Interviewer: The target is a bacterial MaoC-like domain-containing protein: MSEEALEKAYETMTSRIGEQTTQSEWFEVTQERINDFAEVTMDHQWIHIDVELAKAGPFGAPIAHGQLTLSIMGHLPKAADAANEAITLEGQKLSINYGFNKVRFPSPVPAGAKVRTTGTLKTVEIKGGMIEVMNELVMEVQGQEKPCCVAESLGRLVF

The starting design is a 79-residue minibinder: MSEDTEEEREKKRFLKTWLKNVIEIYERAKEEGDEKRLRNIRDALKELEYEFEKYGMTEYAEKAKKKLEEAKAAIKALQ

A model of the two together, with the target as the first chain:
Amino acid sequence: MSEEALEKAYETMTSRIGEQTTQSEWFEVTQERINDFAEVTMDHQWIHIDVELAKAGPFGAPIAHGQLTLSIMGHLPKAADAANEAITLEGQKLSINYGFNKVRFPSPVPAGAKVRTTGTLKTVEIKGGMIEVMNELVMEVQGQEKPCCVAESLGRLVF
Amino acid sequence: MSEDTEEEREKKRFLKTWLKNVIEIYERAKEEGDEKRLRNIRDALKELEYEFEKYGMTEYAEKAKKKLEEAKAAIKALQ
Repeated sequence: MSEEALEKAYETMTSRIGEQTTQSEWFEVTQERINDFAEVTMDHQWIHIDVELAKAGPFGAPIAHGQLTLSIMGHLPKAADAANEAITLEGQKLSINYGFNKVRFPSPVPAGAKVRTTGTLKTVEIKGGMIEVMNELVMEVQGQEKPCCVAESLGRLVF
Repeated sequence: MSEDTEEEREKKRFLKTWLKNVIEIYERAKEEGDEKRLRNIRDALKELEYEFEKYGMTEYAEKAKKKLEEAKAAIKALQ
């Protein structure tokens, strides 16, 4: 029963490699959010929270922590008009956040900038009786050519 | 040789302006006795000194270093 469900889910997921799995709405990263993140993480470096000093600095504005972008990129609200076909996997009991392979922060996020995450299914493997999927998450900043975060997100599906 | 590109000239002008602005912020923070702001300024001045050295701007690097030592002393005086 669960072995059959696992095999069927594997076939379904494998057939969708390369497809966009998610796209979020544009989301504003406010100074207030950056300040809250600094408090929670104890990372109070001036470039993030000292508004006047940061405005004088190399980015012309305070910037979000790279780790803030990683922390929110998988949780932004879905775009209302995105064609996000839900993949229904019969017999799936839960999904485990397994971590990341690689994370990069190619460009900064100025306070007040809008960001958006797009996810793409890249790999599907059977590991330890579970299905391990890797989604490549790319967070872009509105008006910037380079993304602010690229992460290889690993999930494990239990059947 | 002397091959400052337009981009390098623009960067050097920015660094000079950045230092000027940081010094102005420093003077206000020192007058107000704002230890937290002074520590931020210390860290910004460290970065400025590095940037000036990177671009061969020796006199500006020395100015940044002098102001950095002033900031350190101001912080110590508040402790």

Where do they meet?

Designer: At a patch formed by the target's helical residues W46, I49, E52, L53 and A56 and its loop residues H44, D50, G57 and P58. All structures and binding effects here are computed, not measured.

On the binder's first helix, F14 and W18 cover target G57 and P58, with W18 also reaching target W46 and A56. Binder V22 and I25, with I41 and A44 from the second helix, surround target L53. Binder R28, R37 and N40 supply polar contacts to the target's acidic pair, D50 and E52.

Interviewer: How does I25M/I41W compare with the starting design?

Designer: It probably underperforms it by a wide margin. Both binder isoleucines lie against target L53, and the variant has no reliable placement on the target. Tryptophan may crowd that spot, but its effect cannot be separated from methionine's.

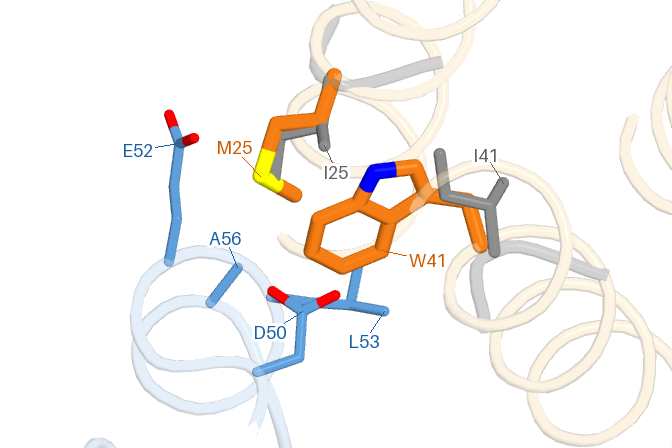
I25M/I41W overlaid on the earlier pose near target D50, E52, L53 and A56, with old side chains gray, new ones orange and target residues blue. Throughout, dashed lines are the polar contacts of just the one model drawn; the text counts only contacts that most of the models share.

Interviewer: Should I prioritize R28K/A44G?

Designer: No, predicted binding falls sharply. Binder R28 forms a salt bridge with target E52, and A44 meets target W46 and L53. Lysine keeps the charge with less reach, while glycine removes a methyl group and tends to loosen helices. Either could matter, but the new contacts are uncertain.

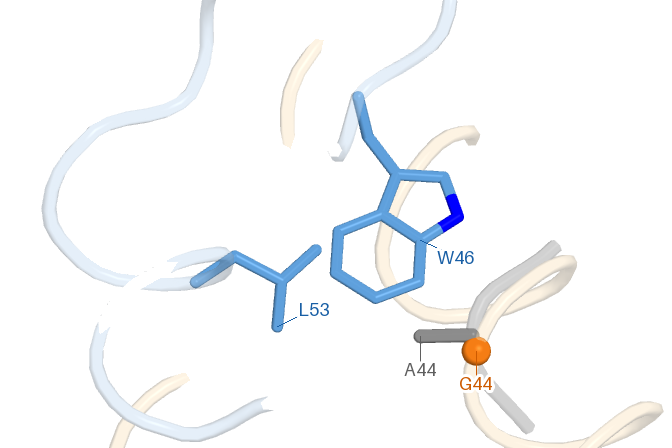
A44G beside target W46 and L53.

Interviewer: Would F14R/R28Y make the binder better?

Designer: Probably not; it looks far worse. The ring over target G57 and P58 becomes a charged chain, and the arginine paired with target E52 becomes neutral. No dependable complex emerges, so a chemical mismatch at either place is only an inference.

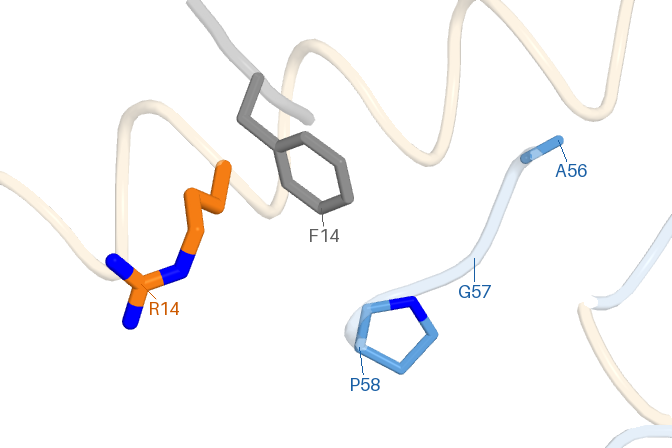
F14R beside target A56, G57 and P58.

Interviewer: Which direction does binding move with R28K/N40V?

Designer: Steeply downward, in the prediction. Binder N40 rests against target W46 and hydrogen-bonds to target D50. Valine's side chain cannot make that bond, and lysine may alter the bridge to target E52, though the variant's arrangement is unresolved.

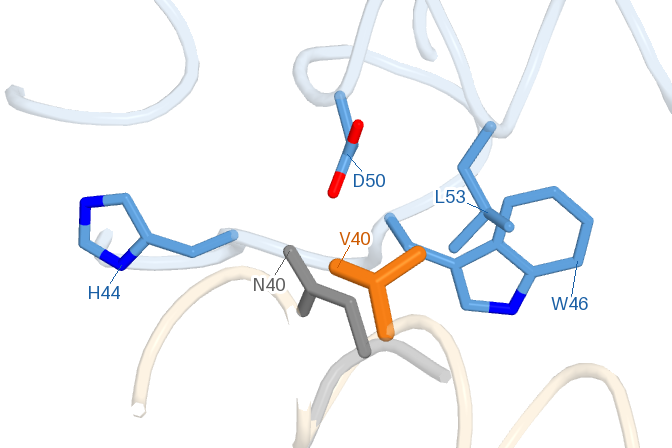
N40V overlaid on the earlier pose near target H44, W46, D50 and L53.

Interviewer: How does R28L/I41T measure up?

Designer: It probably falls far short of the starting design. Leucine cannot keep the salt bridge to target E52, and threonine puts a hydroxyl where isoleucine gives target L53 a nonpolar neighbor. Both are plausible costs, with no trustworthy structure to confirm them.

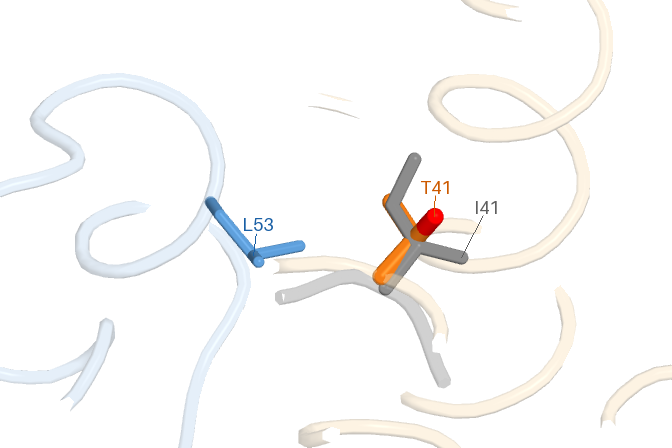
I41T beside target L53.

Interviewer: Is I25V/R28M/R37F/E47D one to prioritize?

Designer: No, binding is expected to drop heavily. It removes both binder arginines that pair with target D50 and E52, trims the side chain against target E52 and L53, and shortens binder E47, which only grazes target W46 and P58. The lost charge pairing is a suspect, but no clear binding mode appears.

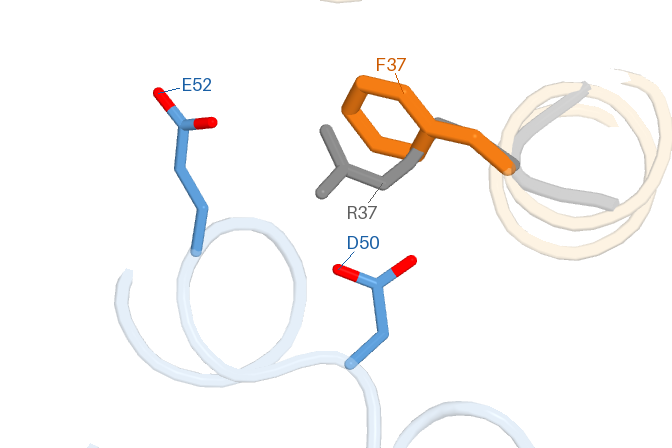
R37F overlaid on the earlier pose near target D50 and E52.

Interviewer: Would F14M/N40T be an improvement?

Designer: Probably not; it looks much worse, even with both arginines kept. Methionine lacks the flat face that phenylalanine offers target P58, and threonine may not reach target D50 as asparagine does. Where the new side chains settle is unclear.

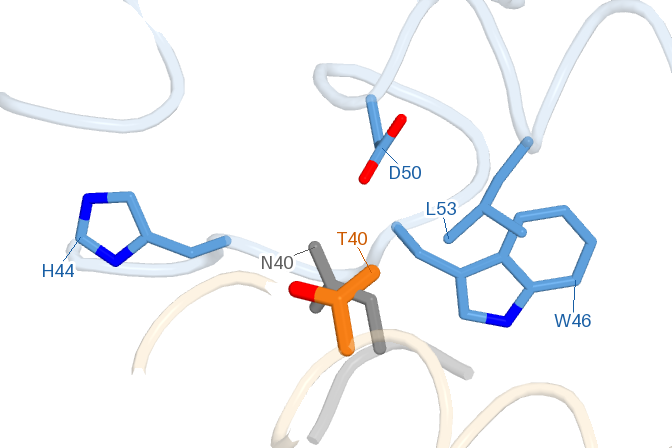
N40T beside target H44, W46, D50 and L53.

Interviewer: Where does F14H/R28K/N40T/A44R take binding?

Designer: Far downward, as modelled. The contacts with target P58, E52 and D50 are all altered, and a long charged chain replaces the alanine facing target W46 and L53. The binder finds no convincing position, and no single change can be blamed.

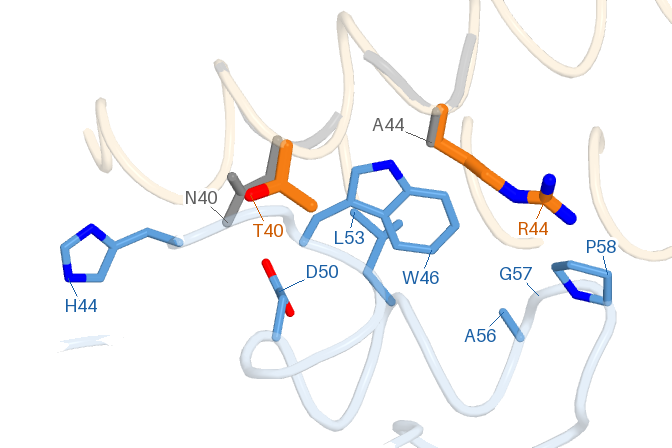
N40T/A44R overlaid on the earlier pose, with nearby target residues including W46, D50 and L53.

Interviewer: How do you rate N21Q/V22L/I25V/A44K?

Designer: It probably trails the starting design badly. Binder N21 only brushes target A56, but V22, I25 and A44 all touch target L53. Reshaping that nonpolar cluster while adding a charge may spoil its fit, although the resulting geometry is in doubt.

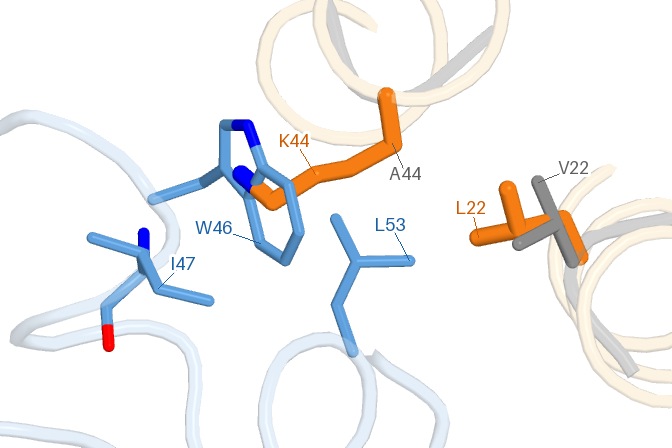
A44K/V22L overlaid on the earlier pose near target W46, I47 and L53.

Interviewer: Should F14Y/I25M/R28F/E47L be high on my list?

Designer: No, computed binding is much weaker. Tyrosine adds a hydroxyl to the ring by target P58, methionine adds flexibility by target L53, and leucine replaces a marginal acidic contact. Phenylalanine gives up the bridge to target E52. Without a credible pose, I cannot apportion the loss.

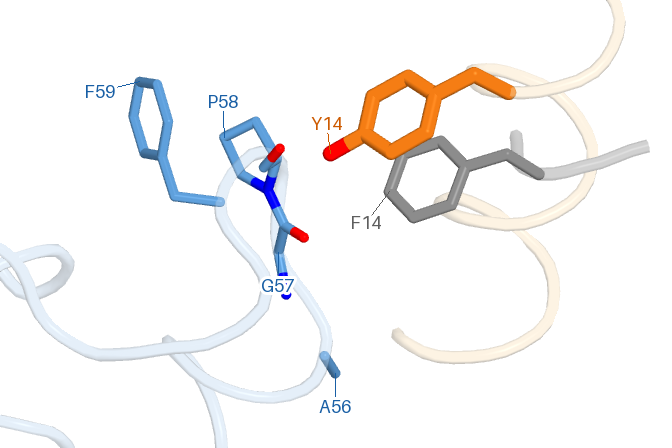
F14Y beside target A56, G57, P58 and F59.

Interviewer: Would I25V/R28H/A44N/E47D help?

Designer: Probably not; it looks far poorer. Mostly neutral histidine is an unlikely substitute for arginine at target E52, and asparagine brings polarity to target W46 and L53. The other changes shorten side chains. That is chemical reasoning alone, since the placement is unreliable.

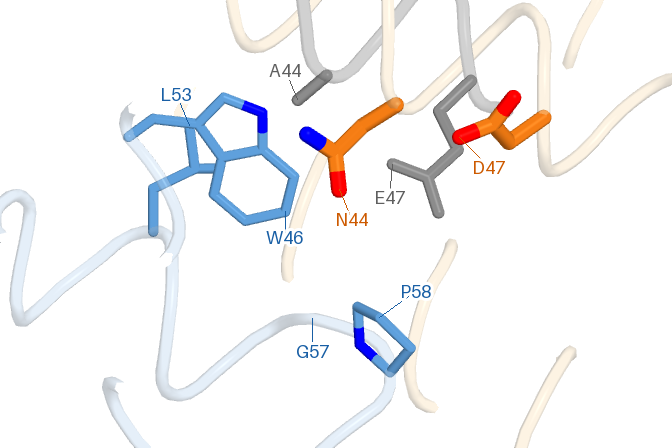
A44N/E47D beside target W46, L53, G57 and P58.

Interviewer: Which way does binding go with F14L/R28K?

Designer: The prediction goes sharply down. Leucine keeps the position by target G57 and P58 nonpolar, and lysine keeps the one by target E52 positive, yet no well-defined complex results. Shape or reach may matter at one or both.

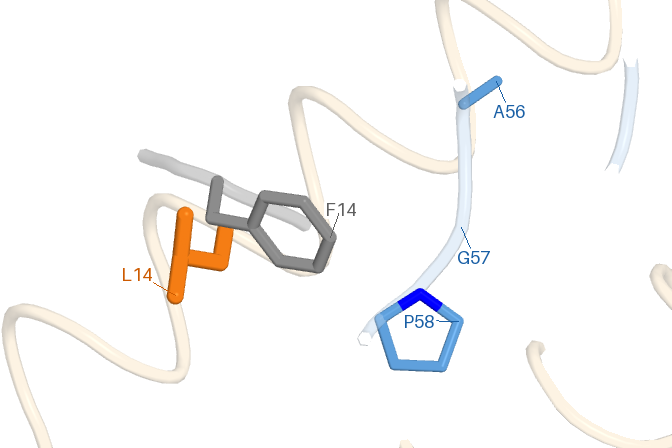
F14L beside target A56, G57 and P58.

Interviewer: How does I25F/A44I compare with the starting design?

Designer: It probably outperforms it, and becomes the best design so far. Binder F25 keeps the contacts with target E52 and L53 and adds A56. Binder I44 meets target W46 and L53 as alanine does, with more nonpolar surface. Elsewhere, binder N40 loses its hydrogen bond to target D50, and R37 stops packing against that residue but retains its salt bridges. Fuller hydrophobic contact may outweigh those losses. Both changes carry forward, with neither tested alone.

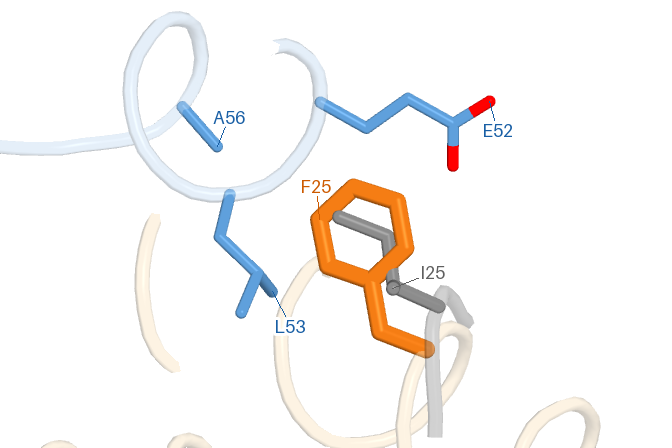
I25F beside target E52, L53 and A56.

Interviewer: Building on that, should I prioritize F25Y/K36S?

Designer: No, predicted binding falls. Tyrosine still meets target E52 and L53 but loses A56, and serine gives up lysine's faint contact with target H44 and I49. The added hydroxyl or the loss of a positive charge near an acidic patch could be responsible.

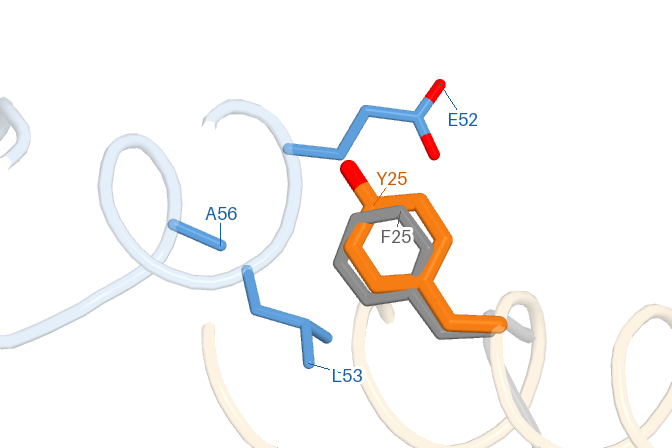
F25Y beside target E52, L53 and A56.

Interviewer: Would F25L/R37Q make it better?

Designer: Probably not; it looks far worse than the best design so far. Leucine keeps target E52 and L53 but loses A56. Glutamine trades the salt bridges to target D50 and E52 for contact with target L53, which binder N40 now touches too. That extra packing seems a poor return for the charge pairs, though two changes share the result.

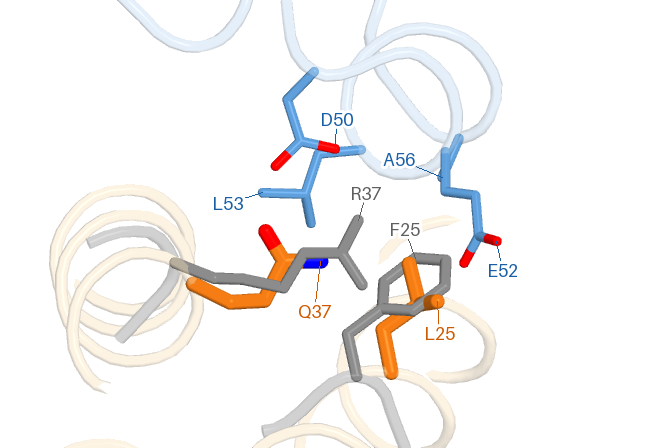
F25L/R37Q beside target D50, E52, L53 and A56.

Interviewer: Which direction does binding move with N21D/F25I/L48I/K65R?

Designer: Upward, by prediction, so all four changes carry forward in the new best design so far. Binder position 25 returns to isoleucine, keeping target E52 and L53 and losing A56. Binder D21 skims target A56 just as asparagine does. Positions 48 and 65, on the binder's second and third helices, have no lasting target contact before or after, and binder W18 loses target W46.

The contacts don't explain this gain. They do suggest that reaching target A56 from position 25 is dispensable.

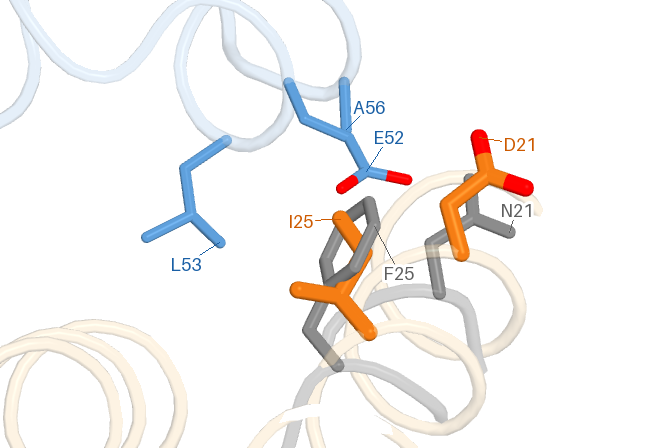
F25I/N21D beside target E52, L53 and A56.

Interviewer: How does F14E/R37N/I41A/I44M fare against that design?

Designer: It probably underperforms it greatly. It removes the ring over target G57 and P58 and the arginine bridging target D50 and E52. Around target L53, one isoleucine shrinks and another becomes flexible methionine. Several supports change together, and the binder cannot be placed with confidence.

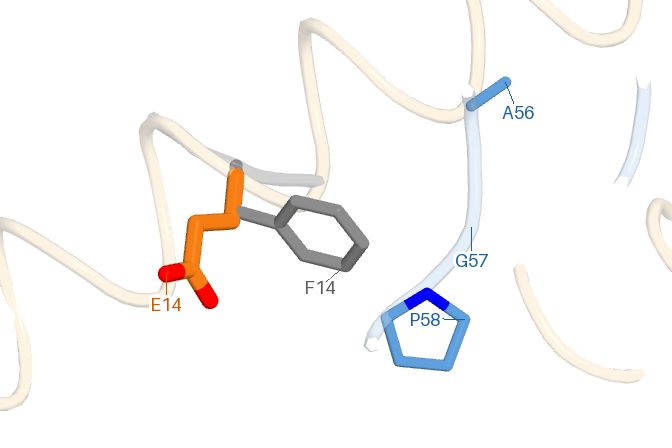
F14E overlaid on the earlier pose near target A56, G57 and P58.

Interviewer: Does F14S/I25V/R28H/R37H deserve priority?

Designer: No, expected binding drops steeply. Serine and valine offer less surface to target P58 and L53 respectively, and histidines are unlikely to sustain the arginines' bridges to the target's acids. The modelled complex is too uncertain to show what survives.

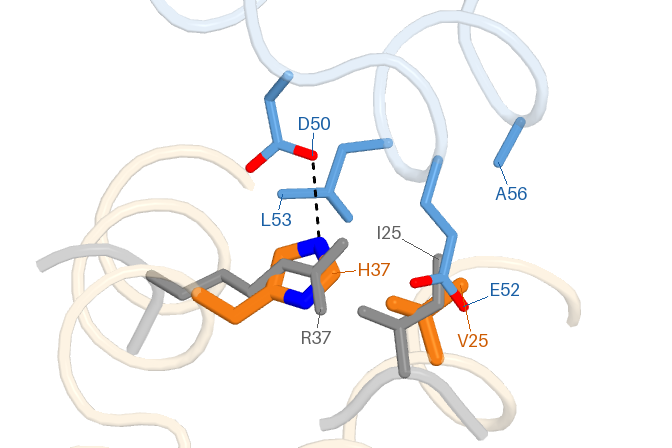
R37H/I25V beside target D50, E52, L53 and A56.

Interviewer: Would F14D/K36I/I41V/I44F improve the binder?

Designer: Probably not; it looks much worse. Binder D14 loses target G57 and P58, I36 loses the light touch on target H44 and I49, and V41 scarcely reaches target L53. Binder W18 also loses target A56. In return, binder F44 keeps target W46 and L53 while extending to G57 and P58, and N40 regains its hydrogen bond to target D50. Those gains apparently fail to cover the losses.

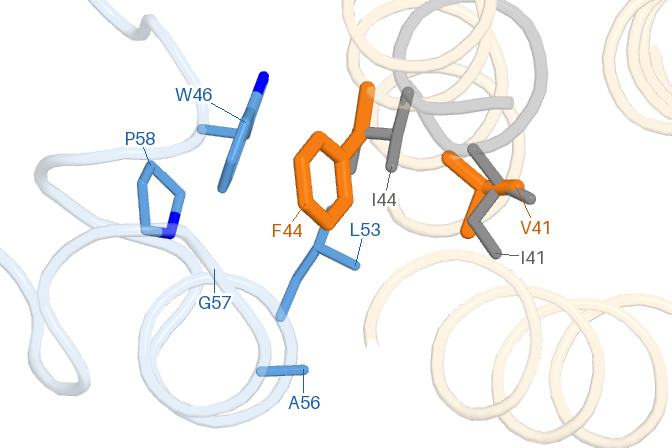
I44F/I41V beside target W46, L53, A56, G57 and P58.

Interviewer: Which design is best overall?

Designer: The one carrying N21D/A44I/L48I/K65R relative to the start. It is predicted to bind far better than the starting design, with a confidently modelled interface.

Its sequence is: MSEDTEEEREKKRFLKTWLKDVIEIYERAKEEGDEKRLRNIRDILKEIEYEFEKYGMTEYAEKARKKLEEAKAAIKALQ

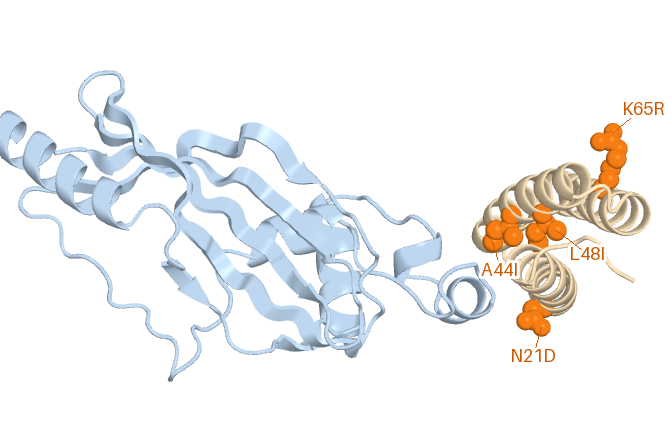
The final complex, with the target pale blue, the binder pale orange and side chains that differ from the start as orange spheres.

Interviewer: What does this target want from a binder?

Designer: The predictions favor nonpolar side chains around target L53, supplied by binder I25, I41 and I44, with I44 and N40 also against target W46. Phenylalanine appears acceptable at position 25 too. They favor aromatic faces over target G57 and P58, from binder F14 and W18. They also favor arginines at the acidic pair, with binder R28 bridging to target E52 and R37 to both D50 and E52. The hydrogen bond from binder N40 seems optional.

They disfavor every variant that replaces binder F14, R28, R37 or I41, even conservatively, and those with glycine or a polar or charged residue at position 44. Each of those changes comes with others, so the individual verdicts are inferences. Overall, the predictions favor keeping the rings and arginines while filling the space beside target W46 and L53 with a branched hydrophobic side chain.